# Designing a minibinder against an Alphaproteobacteria acetyltransferase

The target is an acetyltransferase from Alphaproteobacteria; the sequence shown may be one domain of it.

Target sequence: MSQSLIVDPTARIDERAVIDAGGGSVSIGRKTTIASFAMILAHGGDIEIGEFCSVNPFCVLYGHGGLRIGNYVRIATHTVIIPANHVFDDPDTPITNQGLTKLGITIGDDVWIGAGARILDGVTIGTGAVIGAGAVVTQNVPERAIFAGVPARKLGERGTKPSTT

Starting binder, 80 residues: SENVEDAYEYLGKMPPESRKKAEETYARALAGEEMTLEEAREMAEGLREVYGEDLTFLIMFWIAEETGNEEAAEEFLFVN

Structure prediction before any mutation:
Amino acid sequence: MSQSLIVDPTARIDERAVIDAGGGSVSIGRKTTIASFAMILAHGGDIEIGEFCSVNPFCVLYGHGGLRIGNYVRIATHTVIIPANHVFDDPDTPITNQGLTKLGITIGDDVWIGAGARILDGVTIGTGAVIGAGAVVTQNVPERAIFAGVPARKLGERGTKPSTT
Amino acid sequence: SENVEDAYEYLGKMPPESRKKAEETYARALAGEEMTLEEAREMAEGLREVYGEDLTFLIMFWIAEETGNEEAAEEFLFVN
């Protein structure tokens, strides 16, 4: 069985969190915290979480097509990150029999993901981005962009005073 | 003399009954005090009456980042 779990000794993992590297790998960097009831589930892929990140309670991070998270990333409670999706192109075949996409997900540094967000397969979230609470992210998020809503759309950029006109 | 951009432009458009409290909250936050969740929600409610949901979120995030109150911004998670 090929699997690997590498946790930096300075990382803090709550005893009630679940980390399962099954079929793949999980690495957790320096000073990163994994809170109570968070789930890090490789599902045959590779999950890499960088340094100084926080994965808050009840988050679920899947690894199917690969998940890479940079440094200083804050992931608020109840966020789900899913680097997989079911194929359903053929209406005459049961969805369960059409396979999965496993494009993977990449998240840069200094990203803030609001509570209850859903990050879907194939998405890249650029360094410095902010994802509003409850957002469903189906498209790439540029660096320093602020996205929110269902489906998530660009609202603005960090460091830019919001325009009222 | 020289000033950084600030949020008084937005707060000044709020309904009178909530404006003064919001401006006081912002002034204290600029001075380094933490903004409580209740204070953030009250400010957001007033802004929402003028600017609607999306712009209020942007303004509140901008205020939180400017004043170092990012933890309160995390707690301000949902449209009310």
């Amino acid at each position: 069985m090929s699997q690997s779990l590498i946790v930096d000794p300075t990382a803090r993992i709550d005893e009630r969190a679940v980390i399962d590297a099954g079929g793949g790998s999980v690495s957790i960097g320096r000073k990163t915290t994994i809170a109570s009831f968070a789930m890090i589930l490789a599902h045959g892929g590779d999950i890499e979480i960088g340094e100084f990140c926080s994965v808050n309670p009840f988050c679920v991070l899947y690894g199917h097509g690969g998940l890479r998270i940079g440094n200083y990333v804050r992931i608020a409670t109840h966020t789900v990150i899913i680097p997989a999706n079911h194929v359903f192109d053929d209406p005459d075949t049961p969805i369960t029999n059409q396979g999965l996409t496993k494009l993977g997900i990449t998240i840069g540094d200094d990203v803030w993901i609001g509570a209850g967000a859903r990050i879907l397969d194939g998405v890249t979230i650029g360094t410095g981005a902010v994802i509003g609470a409850g957002a469903v992210v189906t498209q790439n998020v540029p660096e320093r962009a602020i996205f929110a809503g269902v489906p998530a759309r660009k609202l603005g950029e960090r460091g830019t005073k919001p325009s009222t006109t | 003399s020289e000033n950084v951009e600030d949020a008084y432009e937005y707060l000044g458009k709020m309904p009178p009954e909530s404006r003064k409290k919001a401006e006081e909250t912002y002034a204290r936050a600029l001075a380094g005090e933490e903004m409580t969740l209740e204070e953030a929600r009250e400010m957001a409610e007033g802004l929402r009456e003028v600017y609607g949901e999306d712009l209020t979120f942007l303004i509140m995030f901008w205020i939180a980042e400017e004043t170092g109150n990012e933890e309160a911004a995390e707690e301000f998670l949902f449209v009310n």

Structures and binding outcomes alike were computed, with each outcome judged from the interface in a predicted model; nothing here was measured.

## 1. Y51Q/A73I

After Y51Q/A73I, the mutant was predicted to show a loss in affinity relative to the parent, here the starting design, which therefore stayed in place. In the parent, Y51 on helix 3 packed against the target's T164, while A73 on helix 5 came only marginally near the target's W112. The mutant's modelled placement was too uncertain to say what Q51 or I73 did instead. Glutamine gives up the tyrosine's aromatic ring, which may have cost contact at T164, but the two edits cannot be separated.

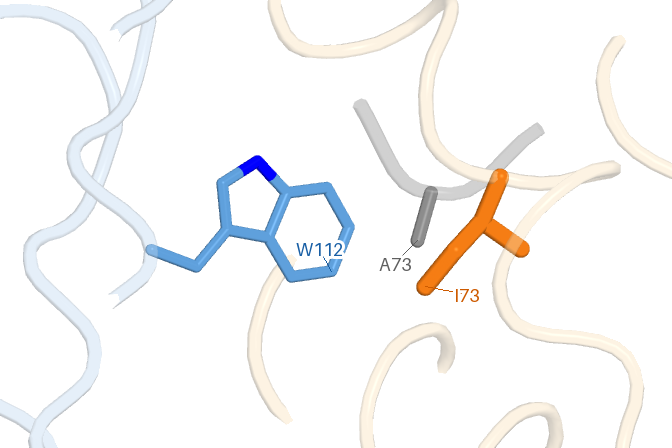
Close-up of A73I near the target's W112, with the old side chain in gray, the new one in orange and the target in blue. Here and below, any dashes link polar atoms that lie close in one sampled model; the text counts only contacts that most of the models share.

## 2. D6E/F57Y

Carrying D6E/F57Y, the mutant was predicted to be impaired in binding next to the parent, which was kept. D6, in the binder's N-terminal loop, held the target's K161 through a backbone hydrogen bond. F57, on helix 4, lay at the margin of the target's G132, I146 and L155. Neither new residue could be placed reliably. Tyrosine adds a polar hydroxyl near a largely nonpolar patch, a plausible but unproven cost; the effect of D6E is equally unresolved.

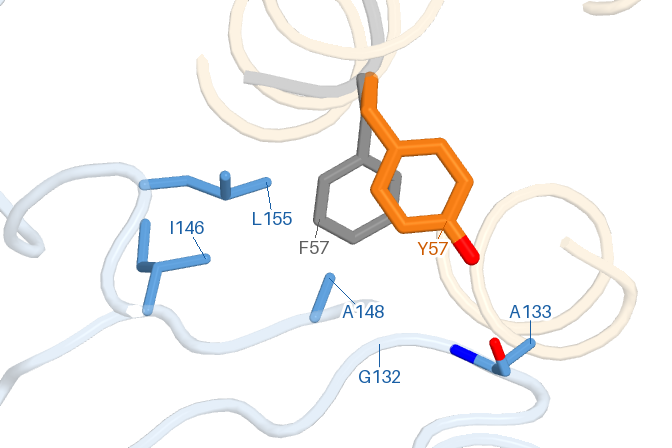
Close-up of F57Y, laid onto the earlier design's pose, with the target's G132, A133, I146, A148 and L155.

## 3. E5N/E70P

E5N/E70P against the parent, on predicted binding: advantage to the mutant. Both edits were carried forward in a new parent. In the N-terminal loop, E5 had packed on the target's K161, and N5 kept only a trace of that contact. On helix 5, E70 had sat at the edge of the target's R74 and W112; P70 stayed marginally near W112 alone. Elsewhere, the binder's W62 gained packing on the target's G159, and the backbones of F76 and L77 formed hydrogen bonds with those of the target's A133 and A115. E74 lost its packing on W112. The new backbone bonds may account for the gain, though neither edit can be credited separately.

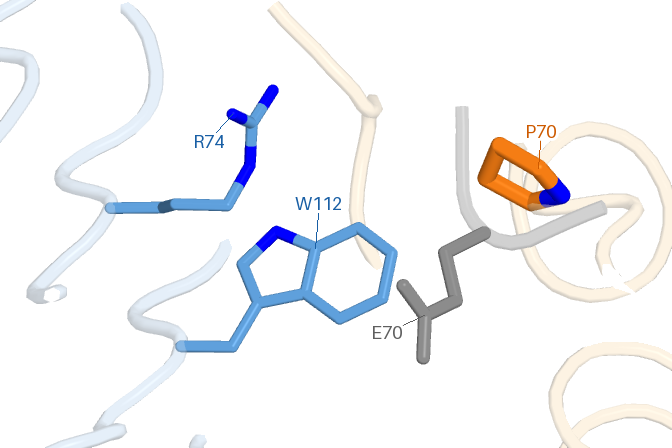
Close-up of E70P with the target's R74 and W112.

## 4. L77M/F78Y

The mutant with L77M/F78Y was predicted to outbind the parent, and it took over as parent. Both positions lie near the end of helix 5. L77 had packed on the target's W112, G114 and V130; M77 kept W112 and V130, along with the backbone hydrogen bond to the target's A115. F78 had packed on the target's A115 and A133, whereas Y78 moved its packing to the target's A76. The contact count did not grow, so the contacts alone don't explain the improvement. At most, they show that a flexible nonpolar side chain was tolerated at 77.

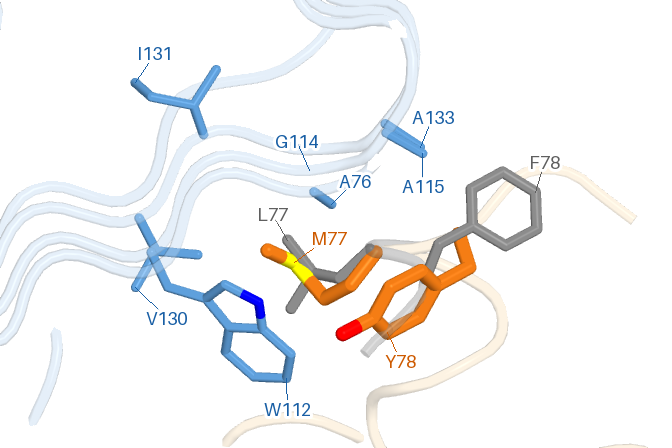
Close-up of L77M and F78Y with the target's A76, W112, G114, A115, V130, I131 and A133.

## 5. L58R/E65D/V79L

After L58R/E65D/V79L, the mutant was predicted to show a large loss in affinity relative to the parent, which remained in use. L58, on helix 4, had packed on the target's I146, L155, G156 and P162. R58 lost I146, though its side chain gained hydrogen bonds to the backbone of the target's L155 and T160. E65, also on helix 4, had formed a salt bridge with the target's R158; D65 made no lasting contact. In the C-terminal loop, residue 79 switched from the target's A115 to its W112. A likely contributor was the shorter acid at 65, which no longer held R158, but the three edits came together.

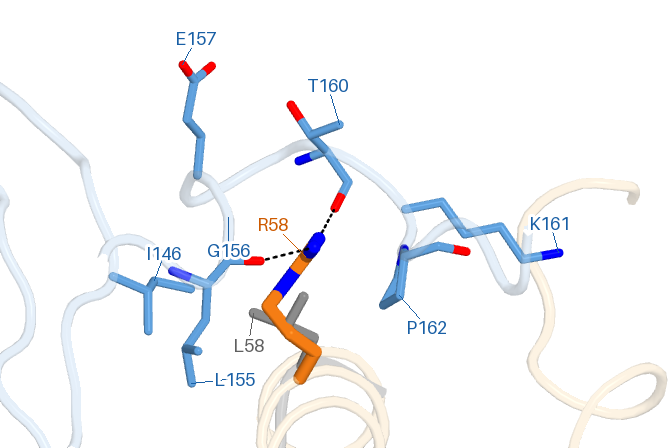
Close-up of L58R with the target's I146, L155, G156, E157, T160, K161 and P162.

## 6. P70E/N80Q

Carrying P70E/N80Q, the mutant was predicted to be severely impaired in binding, and the parent stood. The first edit restored the starting glutamate on helix 5; the second lengthened an amide side chain in the C-terminal loop. Neither parent residue had a steady contact. E70 only skirted the target's W112, and Q80 found nothing. The binder's E74 gained a salt bridge with the target's R74 and packing on W112, but W62 lost the target's G159 and T160, and F57 lost its A148. Those losses on helix 4 may have outweighed the gains, although how the edits caused them is unclear.

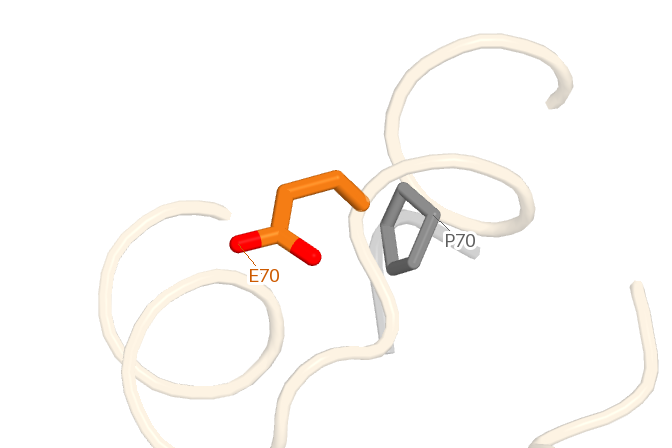
Close-up of P70E, where no target residue is close enough to be drawn.

## 7. Y10L/R28K/M77F

Y10L/R28K/M77F against the parent, on predicted binding: a large advantage to the parent, which was retained. On helix 1, Y10 had packed on the target's K161, P162 and T164, and its side chain had hydrogen-bonded to the backbone of P162. Leucine cannot make that hydrogen bond, a probable part of the cost. R28, on helix 2, had no steady target contact. M77 had packed on the target's W112 and V130. The mutant's pose was too doubtful to trace the new contacts, so the share owed to each edit is unknown.

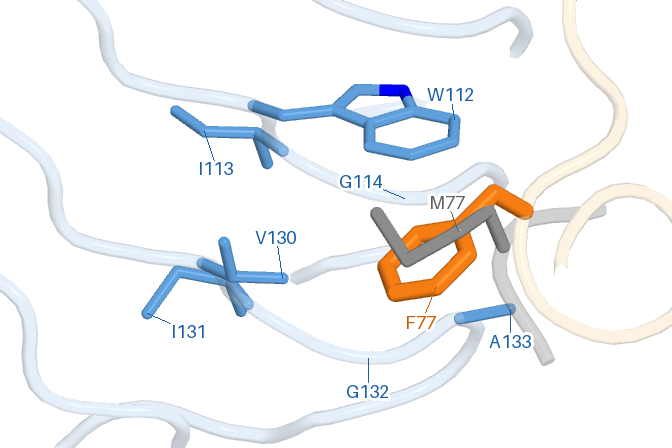
Close-up of M77F with the target's W112, I113, G114, V130, I131, G132 and A133.

## 8. F57H/M77Q/Y78N

The mutant with F57H/M77Q/Y78N was predicted to underperform the parent by a wide margin, so the parent did not change. F57 packed on the target's G132, I146, A148 and L155; M77 covered its W112 and V130; Y78 rested on its A76. All three replacements are more polar or smaller than what they replaced, and probably suited these mostly nonpolar surroundings less well. No dependable placement emerged for the mutant, so that remains an inference about the set.

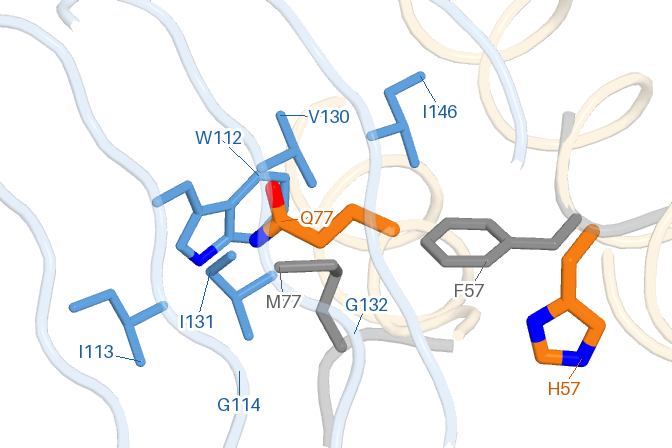
Close-up of M77Q and F57H, laid onto the earlier design's pose, with the target's W112, I113, G114, V130, I131, G132 and I146.

## 9. L55R/M77F

After L55R/M77F, the mutant was predicted to show a large loss in affinity relative to the parent, which was kept. L55, on helix 4, had packed on the target's T164. R55 instead packed on the target's S163 and T165, and its side chain hydrogen-bonded to their backbones. F77 still packed on the target's W112 and V130 but lost the backbone hydrogen bond to A115. The binder's E9 also gained packing on T164. With more contacts at 55 and a far poorer outcome, contacts do not settle the matter; the lost bond at 77 is one candidate.

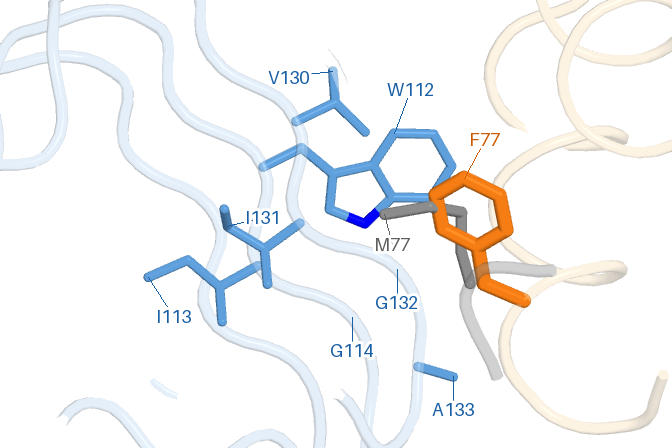
Close-up of M77F with the target's W112, I113, G114, V130, I131, G132 and A133.

## 10. A64M/P70E/N80Q

Carrying A64M/P70E/N80Q, the mutant was predicted to be improved in binding over the parent, and all three edits went forward. On helix 4, A64 had no steady contact, while M64 packed on the target's W112. E70 now formed a salt bridge with the target's R74, and Q80 lay at the fringe of its A133 and G134. P70E/N80Q had been tried on this same parent without A64M and fared far worse, so A64M made the difference in this company. Its longer nonpolar side chain, reaching W112, is the likely reason.

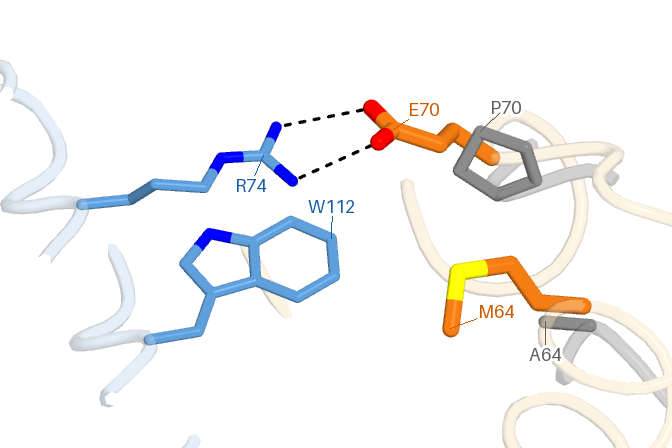
Close-up of P70E and A64M with the target's R74 and W112.

## 11. F76S/Q80Y

F76S/Q80Y against the parent, on predicted binding: a large advantage to the parent, which stayed. F76, on helix 5, met the target's A133 through a backbone-to-backbone hydrogen bond, not through recorded side-chain packing. Q80 had only slight contact with the target's A133 and G134. The mutant could not be docked with any certainty, and the parent's contacts do not explain so large a drop. Losing a large aromatic at 76 could have disturbed the binder itself, but that is conjecture.

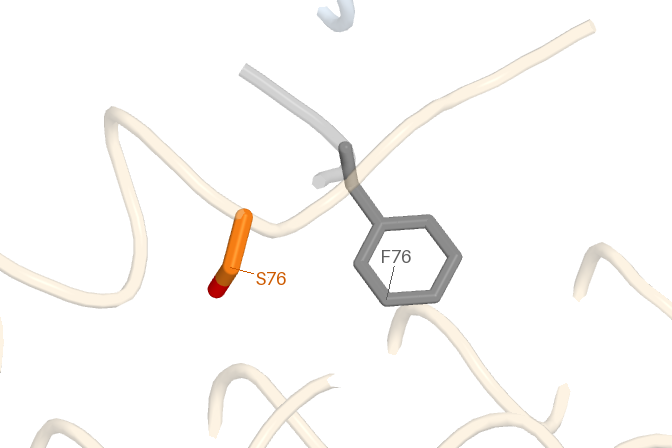
Close-up of F76S, laid onto the earlier design's pose, where no target residue is close enough to be drawn.

## 12. D6Y/M77L/Y78F

The mutant with D6Y/M77L/Y78F was predicted to fall far short of the parent, which held its place. Positions 77 and 78 returned to their starting residues, while D6Y was new. In the parent, D6 made its backbone hydrogen bond to the target's K161, M77 packed on W112 and V130, and Y78 packed on A76 and W112. The mutant's pose was unreliable. Tyrosine removes the negative charge near K161, a possible cost, but the contacts cannot divide the blame.

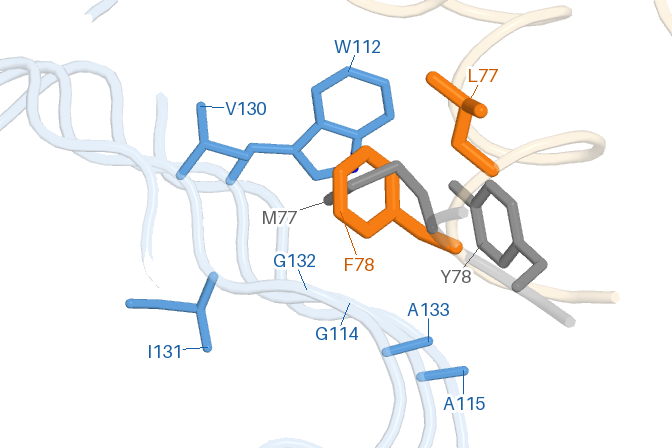
Close-up of Y78F and M77L with the target's W112, G114, A115, V130, I131, G132 and A133.

## 13. D6E/Y10L/M64Y

After D6E/Y10L/M64Y, the mutant was predicted to show a loss in affinity relative to the parent, which was retained. E6 packed on the target's K161 and formed a salt bridge with it, replacing D6's backbone hydrogen bond. L10 kept only a faint touch on T164, losing K161, P162 and the side-chain hydrogen bond to P162's backbone. Y64 still packed on W112. The binder's E65 gained a hydrogen bond to the backbone of G159, while V4 lost its backbone bond to K161. The stripped contact at 10 probably outweighed the new salt bridge.

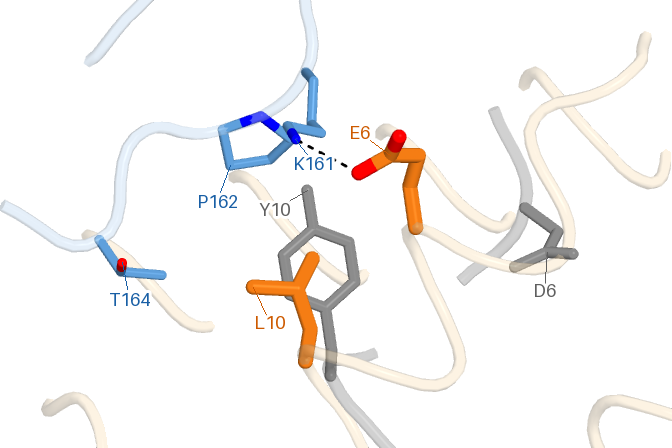
Close-up of Y10L and D6E with the target's K161, P162 and T164.

## 14. L58Q/M64S

Carrying L58Q/M64S, the mutant was predicted to be severely impaired in binding, and the parent remained. Q58 hydrogen-bonded to the backbone of the target's L155 and packed on L155 and P162, but lost I146 and G156. S64 lost W112 altogether. The binder's Y78 also lost A76 and W112, and V4 its backbone bond to K161. Swapping two nonpolar side chains for polar ones probably weakened the packing, with no way to apportion the loss.

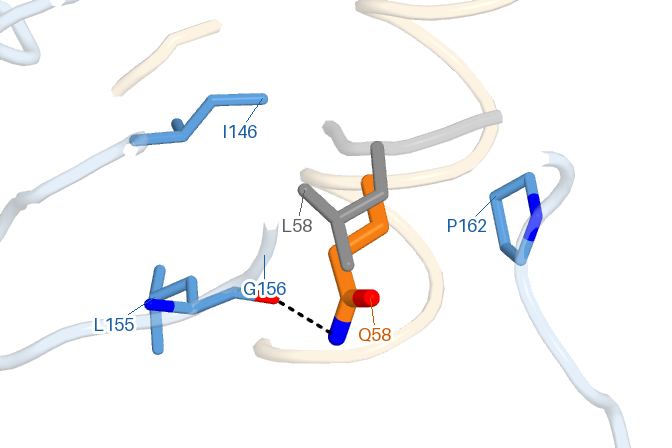
Close-up of L58Q with the target's I146, L155, G156 and P162.

## 15. E65Q/M77I

E65Q/M77I against the parent, on predicted binding: a large advantage to the parent, which was kept. E65 formed a salt bridge with the target's R158, and neutral glutamine cannot. M77 packed on W112 and V130 and held A115 through its backbone. The mutant's pose was too uncertain to show what I77 did, so the lost charge is a reasonable suspect but not an isolated cause.

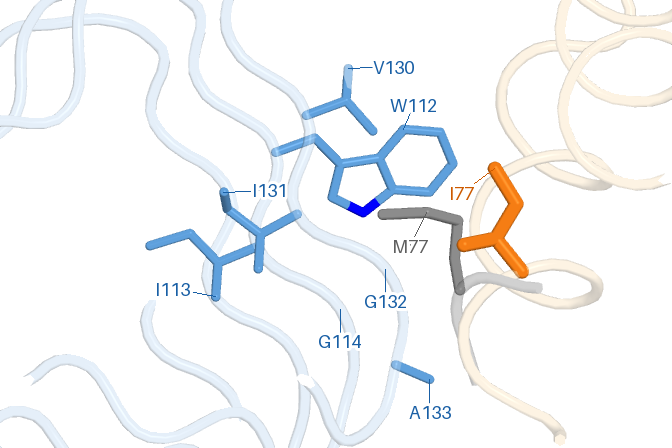
Close-up of M77I, laid onto the earlier design's pose, with the target's W112, I113, G114, V130, I131, G132 and A133.

## 16. N3R/M77E

The mutant with N3R/M77E was predicted to underperform the parent by a wide margin, leaving the parent as it was. N3, in the N-terminal loop, had no steady target contact. M77 packed on the target's W112 and V130, where a charged glutamate is probably a poor substitute for a nonpolar side chain. The new pose could not be read with confidence, and N3R's part is unknown.

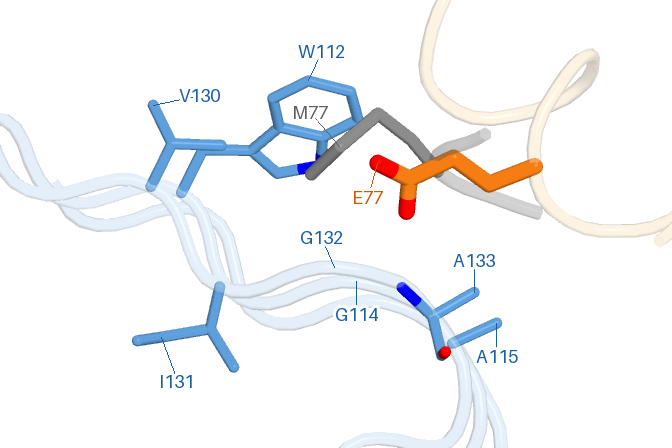
Close-up of M77E with the target's W112, G114, A115, V130, I131, G132 and A133.

## The best design

The overall best was the A64M/P70E/N80Q mutant from trial 10. Relative to the start it carries E5N, A64M, L77M, F78Y and N80Q, with position 70 back to glutamate. It was predicted to bind far better than the starting design.

Final binder: SENVNDAYEYLGKMPPESRKKAEETYARALAGEEMTLEEAREMAEGLREVYGEDLTFLIMFWIMEETGNEEAAEEFMYVQ

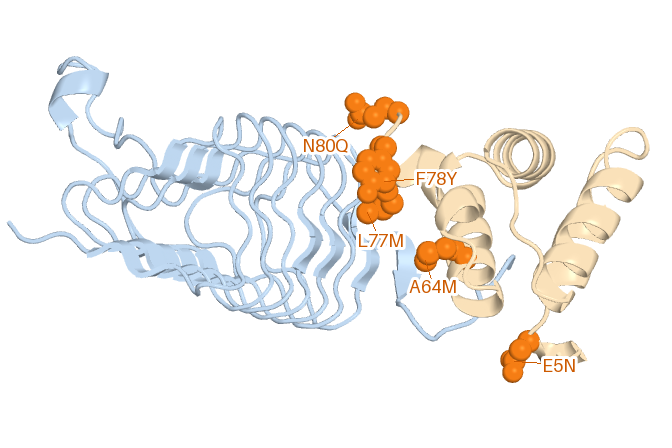
The whole final complex, with the target in pale blue, the binder in pale orange and the side chains that differ from the start as orange spheres.

## What this target wants from a binder

The predictions favor a nonpolar helix 4 face against the target's I146, A148, L155, G156 and P162. F57 and L58 carry much of it, and polar replacements at either position always came with losses, though never alone. Position 64 offers the clearest lesson: methionine reaching W112 turned a failing combination into a gain. Tyrosine kept that contact and serine lost it, but both were tested alongside other edits.

On helix 5, the predictions favor M77 over W112 and V130, with its backbone bonded to A115. Phenylalanine, glutamine, leucine, isoleucine and glutamate all appeared in far weaker mutants, always with other edits; leucine had served in the starting design, so it is not ruled out. Y78 is best left alone for now, as is F76, whose role the contacts do not explain.

Charge matters at the edges. E65 suits R158, and both a shorter acid and a neutral amide there accompanied large losses. E70 can pair with R74, but its value depended on its partners. Near K161 and P162, Y10 looks worth keeping for its packing and its hydrogen bond, and D6 for its backbone contact; an added salt bridge from glutamate at 6 did not rescue its mutant. The main thing to avoid is trading established nonpolar packing for new polar contacts, which the predictions did not reward at 55 or 58, with the caveat that other edits were present each time.